# Shaping a minibinder against an actinomycete mRNA interferase

The target is an mRNA interferase from Actinomycetes, a type of enzyme that cleaves messenger RNA. The site centres on an exposed strand, with charged side chains and small hydrophobic patches on the surrounding loops.

Target sequence: MRARMPLSGIARSETESLMRRGDIHLVDLEPATGSEANKVRPAVIVSNNAANLSVESHGRGVVTVVPLTSNTSRVLTFQALLRAAESGLSRDSKAQCEQVRAVSLDRVLKRVGTVPRQRMAEIDTALRRHLAL

The binder has 83 residues, forming an opening loop, a short strand and three helices.

Starting binder: DDDEMEVRIDRKKLEPALRGMIRYLRRNPRISPAEFRAFLRKGRKIIRKKFKDPEKAEIAFDRFARKARRVAREAREAAERAQ

The predicted pose of the binder on its target:
């Protein structure tokens, strides 16, 4: 009889997933080539939770993210401002929805914050605007 | 760097040491949970030795641990298919 093997990093349901839409994770956005350093930045998970759970359960796949920057001097219509007090981050930031991208699961690192519901609605609007949806 | 949220991790410090550890996992699909925990502790020790900044070390270890779990899972699955 084979012992039941827990799947590393797998949550039991969408509400218990380690990667949820609206969560902020550190993400490795650029693979190093040769001797270059990796750049790690916070990003908002924007892929749907059924997809996120599937990626977690299989231990492989892609997650869709929107990177954040602390450069908030100008916030465009395809961007959304996030206050530090709301997000759990140490500084105000903006979500750069024009830089939405897929990343492999291995690039999605620890969770460092979350986007409140109202601000997530603003990110949704910025994404629709940028993507003409 | 003008973005205070960006962290740079120098892969040259990590890649040679960790590549051998990842290769070991591929070759040892029957690693026990206890042995895997010890493997991760060893990786953490190597990473902390190479990085003076604790935040960079924590991020680098998080990346290593996630890759190690995936590789171990894939190796186990491949061995089960081969019987």
């Amino acid at each position: 009889m084979r012992a039941r093997m827990p799947l590393s990093g797998i949550a039991r349901s969408e509400t218990e997933s380690l990667m949820r839409r609206g969560d902020i994770h550190l993400v490795d956005l650029e693979p190093a080539t040769g001797s270059e350093a990796n750049k790690v930045r916070p990003a908002v998970i924007v892929s749907n939770n059924a997809a996120n759970l599937s990626v977690e359960s299989h231990g492989r796949g892609v997650v869709t993210v929107v990177p954040l920057t602390s450069n908030t001097s100008r916030v465009l219509t395809f961007q959304a401002l996030l206050r530090a007090a709301e997000s759990g981050l140490s500084r105000d930031s903006k979500a750069q929805c024009e830089q939405v991208r897929a990343v492999s699961l291995d690039r999605v690192l620890k969770r460092v914050g979350t986007v409140p519901r109202q601000r997530m609605a603003e990110i949704d609007t910025a994404l629709r605007r940028h993507l003409a949806l | 760097d003008d973005d205070e949220m960006e962290v740079r991790i120098d892969r040259k410090k990590l890649e040679p040491a960790l590549r051998g550890m990842i290769r070991y996992l591929r070759r040892n699909p029957r690693i026990s949970p206890a042995e895997f925990r010890a493997f991760l502790r060893k990786g953490r020790k190597i990473i902390r030795k190479k990085f003076k900044d604790p935040e960079k070390a924590e991020i680098a270890f998080d990346r290593f641990a996630r890759k190690a779990r995936r590789v171990a899972r894939e190796a186990r699955e491949a061995a089960e298919r081969a019987q």

Every structure and every effect on binding described here is computed, and none is measured. Each variant is built on and compared with the best design so far, called the template.

## 1. E6L/E58R/R69Y

Binder E6, in the opening loop, rests against target K39 and R41. In the third helix, E58 forms a salt bridge with target K110, while R69 has no steady partner. Weaker or stronger: the binder with E6L/E58R/R69Y?

Weaker, by prediction, with no dependable placement on the target. Removing acids beside basic target residues may be the cost, but the replacements cannot be judged separately.

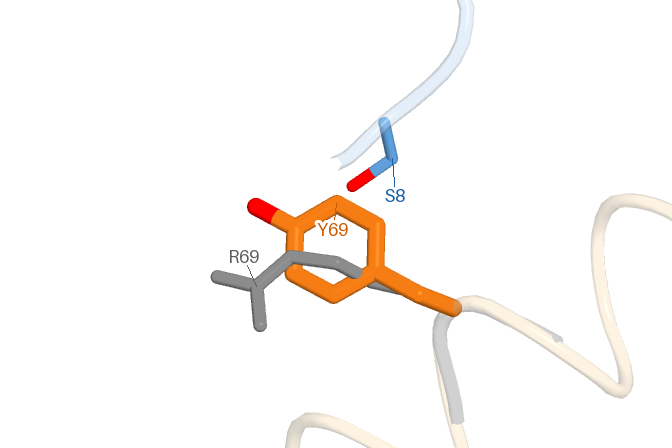
R69Y near target S8, with the variant overlaid on the earlier design's pose; in all close-ups the old side chain is gray, the new one orange and target residues blue. In every panel, a dashed line is a polar contact in that particular model; only those that persist from model to model count as bonds in the text.

## 2. R8N/E77L

On the binder's strand, R8 touches target A37 and lies near the like-charged K39. In the third helix, E77 pairs with target R60. How would binding shift if the binder took on R8N/E77L?

It is predicted to weaken, and the docking becomes uncertain. Losing the salt bridge or the packing on target A37 may outweigh any relief from repulsion.

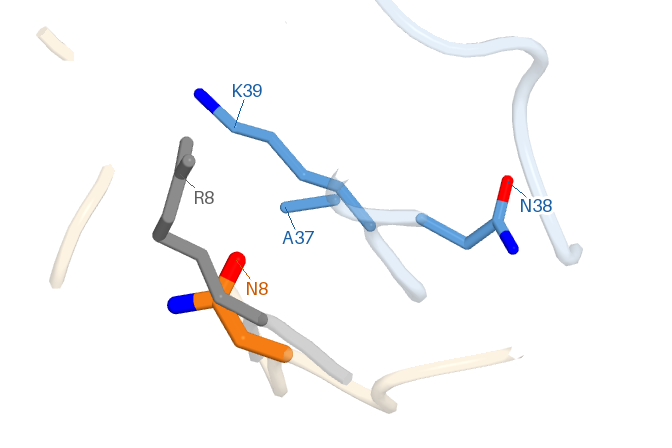
R8N with target A37, N38 and K39.

## 3. M5P/I9T/E77R

Binder M5 nestles among target P42, S70, L89, R91 and S93. The backbone of binder I9 hydrogen-bonds to target N38, and binder E77 pairs with target R60. Say we engineer in M5P/I9T/E77R: gain, loss or no real change?

A predicted loss, with no reliable pose. Proline constrains the loop, threonine makes the strand more polar, and arginine would face another arginine, so any of them could contribute.

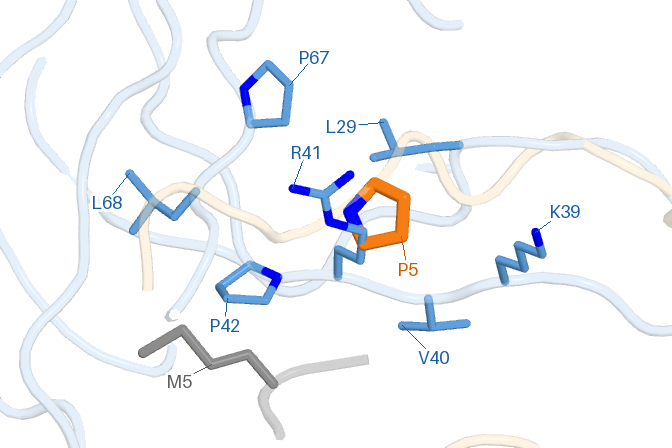
M5P, overlaid on the earlier design's pose, near target K39, V40, R41, P42 and L68.

## 4. I9V

Binder I9 joins its strand to the target's through backbone hydrogen bonding with N38. Does I9V undermine what the template does well?

Yes, predicted binding falls, and the binder is no longer placed with confidence. Valine can make the same backbone bond, so the contacts do not explain this. The missing methyl group may help support the binder's own fold.

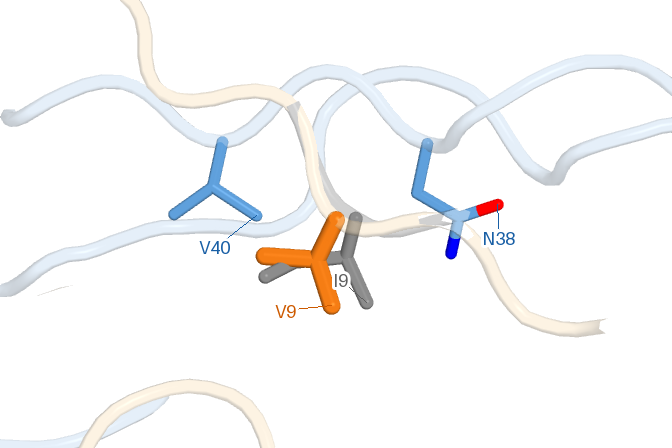
I9V beside target N38 and V40.

## 5. R66L/R73H

In the binder's third helix, R66 lies against target V108 and L109 and hydrogen-bonds to their backbone. Binder R73 touches target L7 and G59 and bonds to the backbone of H58. Weaker or stronger with R66L/R73H?

Weaker in the model, which finds no convincing arrangement. Leucine has no side-chain hydrogen-bond donor and histidine lacks arginine's reach, so either could loosen the helix's hold.

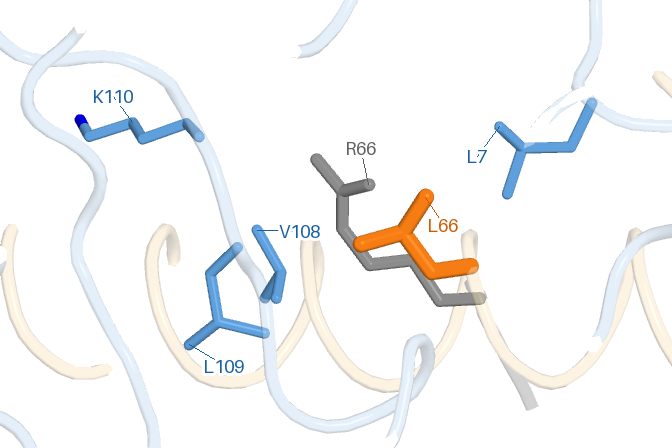
R66L with target L7, V108, L109 and K110.

## 6. S32T/P33E

Binder S32 sits just before the second helix and P33 at its start, neither steadily touching the target. What would S32T/P33E do to binding?

It is predicted to strengthen. Binder E33 now meets target M5, while T32 stays out of contact. Binder R63 gains a salt bridge to target D106 and packing on D106 and R107, and binder R11 stops packing on target A32. The second helix may be gaining a foothold on the target's N-terminal segment, though neither replacement is tested alone. Both enter the template.

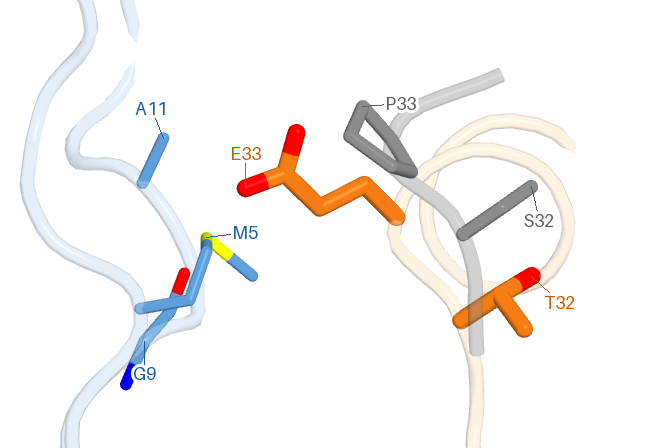
S32T/P33E near target M5, G9 and A11.

## 7. K12Y/R76L

Binder K12, in the first helix, rests on target E36, and R76, in the third, only grazes target L7. Suppose we introduce K12Y/R76L: gain, loss or no real change?

A large predicted loss, leaving the pose unresolved. Such light contacts hardly explain it, though lysine may suit the acidic target E36 better than tyrosine does.

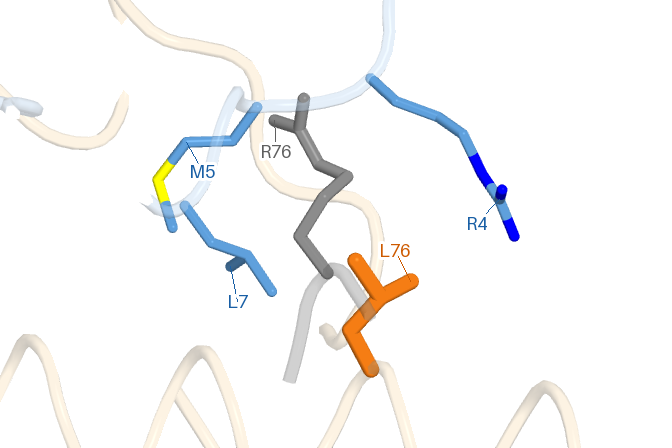
R76L near target R4, M5 and L7.

## 8. I9V

In the template carrying S32T/P33E, binder I9 still pairs its backbone with target N38. Does I9V undermine this design?

Yes, and the predicted drop is large, again without a trustworthy pose. The same direction in two backgrounds suggests that isoleucine's side chain matters, although its contact with the target runs through the backbone.

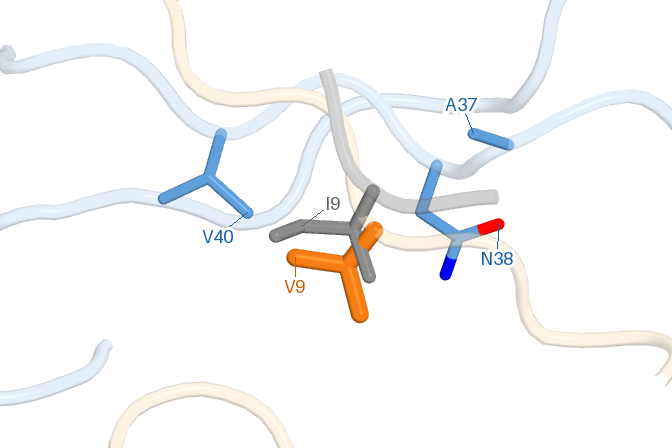
I9V with target A37, N38 and V40.

## 9. M5L

The binder's loop residue M5 still occupies the hollow lined by target P42, S70, L89, R91 and S93. Is the binder weaker or stronger with M5L?

Stronger, as computed. Leucine keeps those neighbours except target S93. Being shorter and less flexible than methionine, it may settle into the hollow more readily. M5L is carried forward.

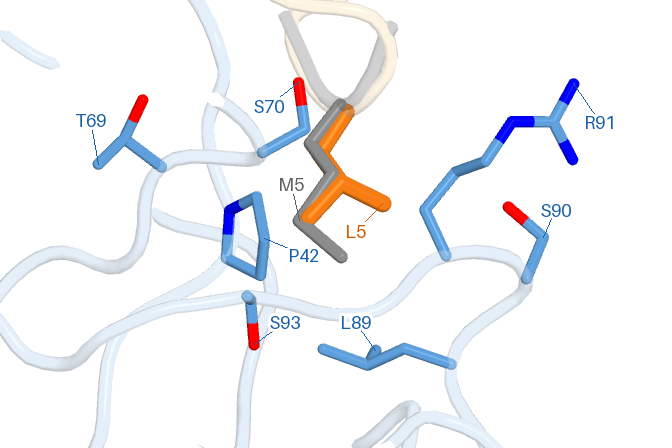
M5L among target P42, S70, L89, R91 and S93.

## 10. R8Y

Binder R8, on the strand, now registers only as a positive charge close to target K39. How would binding respond to R8Y?

It is predicted to weaken sharply, and no clear docking emerges. The contacts offer no explanation, since the replacement removes an apparent repulsion. With the earlier variant containing R8N, this cautions against assuming that nearby like charges need fixing.

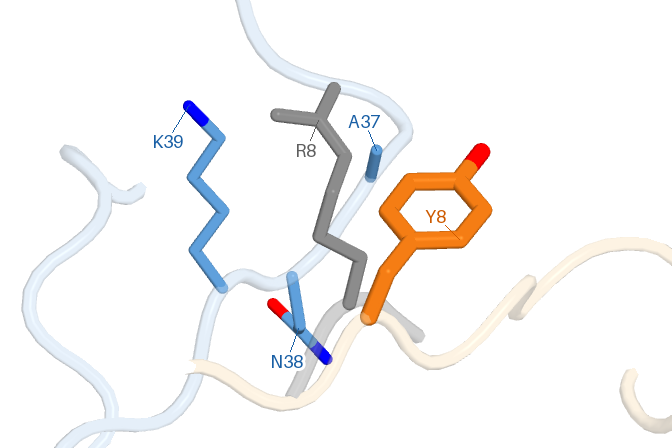
R8Y beside target A37, N38 and K39.

## 11. D3E/E4K/I59L

In the binder's opening loop, D3 forms a salt bridge with target R41 and hydrogen bonds with T69 and S70, while E4 pairs with target R91 and bonds to S70 through its backbone. Binder I59, in the third helix, covers target L26 and V40. Say we make D3E/E4K/I59L: gain, loss or no real change?

A heavy predicted loss, with the placement in doubt. Lysine facing target R91 is a natural suspect, but a longer acid at binder position 3 or a reshaped side chain at 59 could also fit poorly.

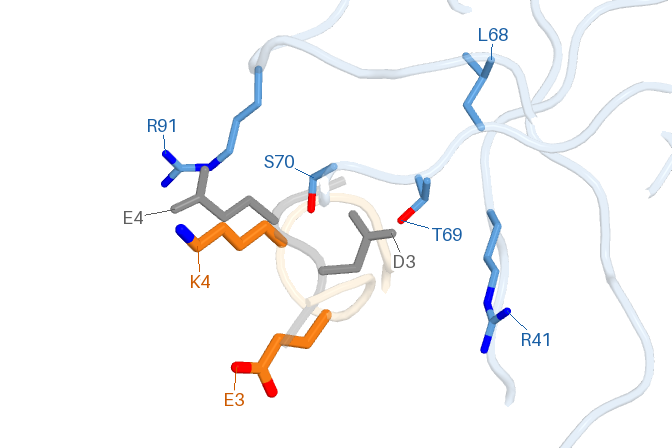
D3E/E4K with target R41, T69, S70 and R91.

## 12. D62L

Binder D62, in the third helix, touches target L109 and hydrogen-bonds to the backbone of K110. Does D62L undercut the template's strengths?

Yes, predicted binding falls steeply. Leucine leans on target K110 but cannot make the hydrogen bond. Binder R63 also loses target D106 and binder R66 its packing on L109, while binder R8 gains contact with K39. The aspartate probably helps position this stretch of helix.

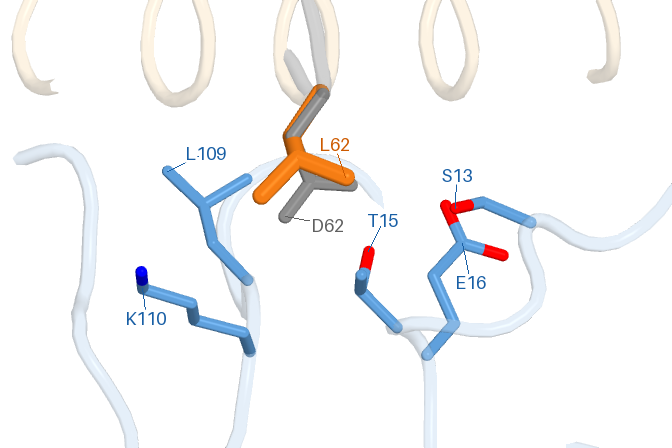
D62L near target E16, L109 and K110.

## 13. R63I

Binder R63, next along the helix, forms salt bridges with target D28 and D106, packs against L109 and crowds the like-charged R107. Weaker or stronger with R63I?

Stronger, the model predicts. Isoleucine gives up the salt bridges and keeps the contact with target L109. A compact hydrophobic group may suit that leucine while avoiding both repulsion and the cost of burying a charge. The template takes on R63I.

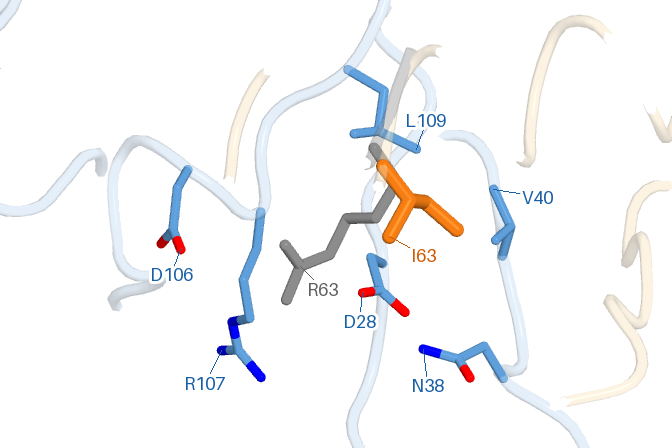
R63I with target D28, D106, R107 and L109.

## 14. R11S/I59T

Binder R11, in the first helix, packs on target P31 and pairs its backbone with E36. Binder I59 covers target L26 and V40. Which way would R11S/I59T move binding?

It is expected to weaken. Serine bonds to the backbone of target E36 but leaves P31, and threonine retains only V40. New contacts of binder R8 with target K39 and binder I63 with target N38 do not compensate. Lost packing on P31, or a hydroxyl against hydrophobic V40, may be responsible.

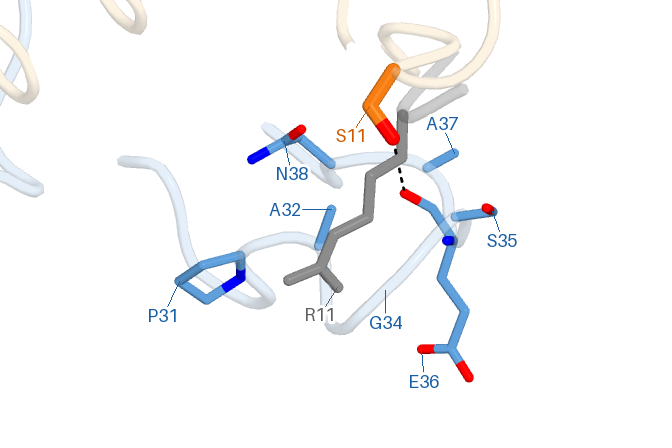
R11S near target P31, E36 and N38.

## 15. R37E/I59V/R69E

Binder R37, in the second helix, and R69, in the third, have no steady target partners, while I59 lies on target L26 and V40. If we build in R37E/I59V/R69E, is it gain, loss or no real change?

A predicted gain. Binder E37 forms a salt bridge with target R4, and E69 packs against that arginine. Binder E33 now reaches target R4 and L7, while binder R66 lets go of V108 and R73 loses a bond to G59. Swapping positive charges for acids plausibly welcomes the target's basic N-terminal segment. Valine keeps only target V40, as threonine did, but stays nonpolar. No replacement can claim the credit alone, and all three are kept.

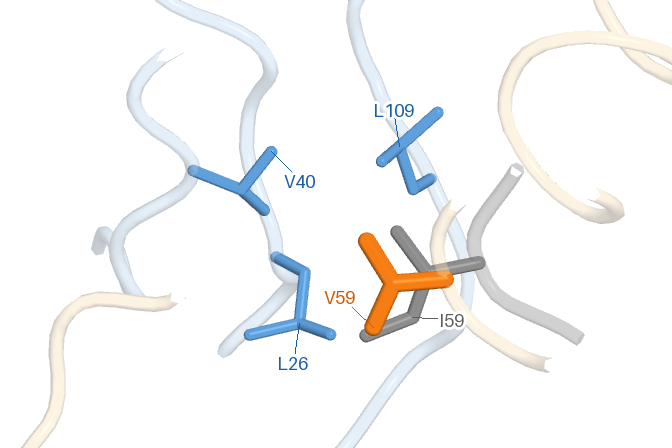
I59V with target L26, V40 and L109.

## 16. D1Q/I9M/R73T

Binder D1 has no steady contact, and I9 pairs with the backbone of target N38. Binder R73 bonds to the backbone of target P6 and L7 and packs on L7 and G59. Does D1Q/I9M/R73T undermine the template?

Yes, severely, by prediction. Binder Q1 stays free and M9 keeps the backbone bond while adding packing on target N38, but T73 merely brushes target H58. Binder R11 loses its bond to target E36 and E33 loosens from R4 and L7, though R66 regains a bond to V108. The lost reach at position 73 is a plausible cause, as is disturbing the sensitive position 9.

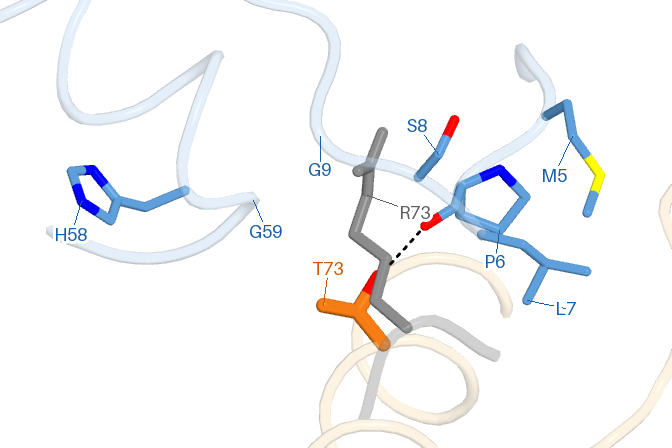
R73T near target P6, L7, H58 and G59.

## 17. L5Y/D62Y/K67Y

Binder L5 sits against target P42, S70 and R91. Binder D62 pairs with target R2, touches L109 and bonds to the backbone of K110. Further along the third helix, K67 forms salt bridges with target E30 and D106. Weaker or stronger with L5Y/D62Y/K67Y?

Much weaker in the prediction. Binder Y5 spreads to target T69, L89 and S93 and bonds to the backbone of R91. Binder Y62 packs on target L26, L109 and K110, while Y67 finds no steady partner. Binder E33 leaves target R4 and L7, and R66 gains L105. The extra packing apparently cannot replace the lost polar pairings, or the rings may be too bulky.

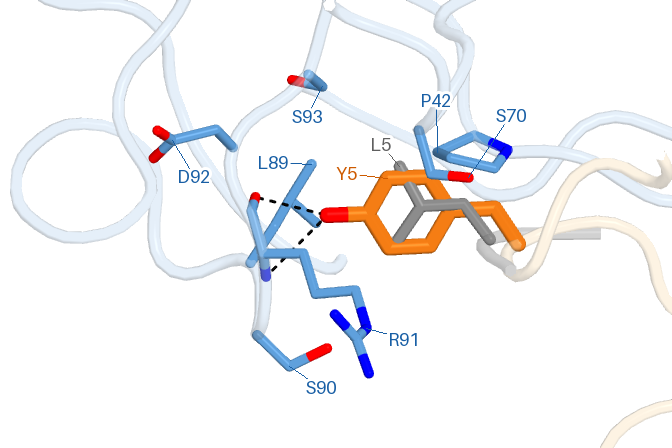
L5Y among target P42, S70, L89, R91 and S93.

## 18. E37M

Binder E37, in the second helix, forms a salt bridge with target R4. How would binding shift with E37M?

It is predicted to stay about the same. Methionine makes no steady contact, and binder E33 also releases target R4 and L7, while binder R73 regains a bond to the backbone of target G59. These glutamate contacts therefore seem dispensable, and losing those of E33 is unlikely to explain the previous two outcomes by itself. The template keeps E37.

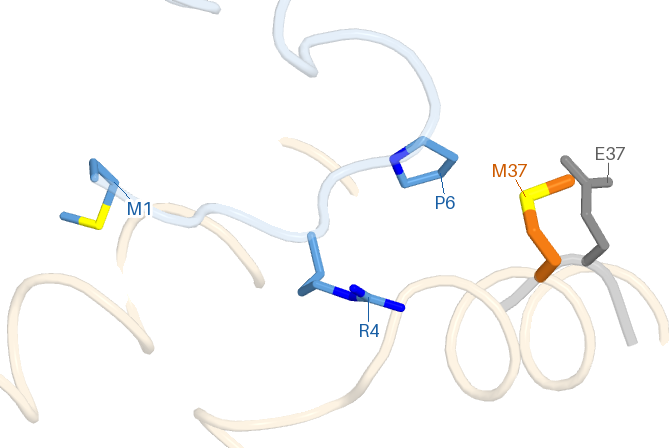
E37M near target M1, R4 and P6.

## 19. D3Y/E6M/E77Y

Binder D3 engages target R41, T69 and S70, binder E6 rests on target K39 and R41, and binder E77 pairs with target R60. Say we install D3Y/E6M/E77Y: gain, loss or no real change?

A predicted loss. Methionine preserves the packing at binder position 6, but neither tyrosine holds on to the target. The lost salt bridges and hydrogen bonds are the likely cost, though their shares are unknown. The template is unchanged.

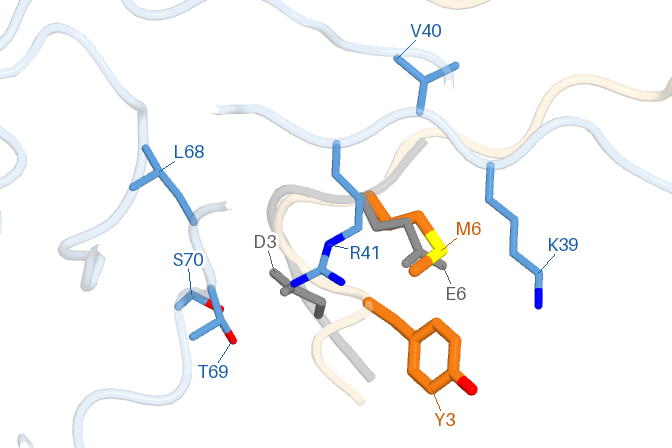
D3Y/E6M with target K39, R41, T69 and S70.

## What does this target want from a binder?

The best design is variant 15, which carries M5L/S32T/P33E/R37E/I59V/R63I/R69E. It is predicted to bind far better than the starting binder, with a confidently modelled interface.

Final binder: DDDELEVRIDRKKLEPALRGMIRYLRRNPRITEAEFEAFLRKGRKIIRKKFKDPEKAEVAFDIFARKAERVAREAREAAERAQ

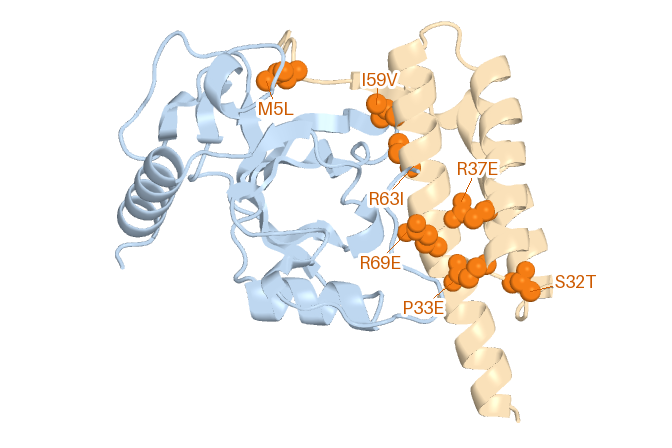
The final complex, with the target pale blue, the binder pale orange and side chains that differ from the start as orange spheres.

The predictions favor a binder strand whose V7 and I9 pair with the backbone of target V40 and N38. Isoleucine at binder position 9 and arginine at 8 are worth keeping, since even single replacements fare badly. Compact hydrophobic side chains suit the nonpolar patches: binder L5 by target P42, V59 on V40 and I63 on L109.

Around these, the models favor acids facing the target's arginines: binder D3 at R41, E4 at R91, D62 at R2 and E77 at R60. Only D62 is tested alone, and its bond to the backbone of target K110 may matter as much as its charge. Acids near target R4 accompany a predicted gain, though the salt bridge from binder E37 appears optional. Long basic side chains fit elsewhere, with binder K67 and R70 near target D106, and R66 and R73 lying along the target's loops.

The predictions discourage trading these polar anchors for bulky or hydrophobic groups, shortening the arginine at binder position 73, or placing positive charge opposite the target's arginines. Nor do they reward contacts for their own sake: M5L and R63I both shed contacts and improve predicted binding.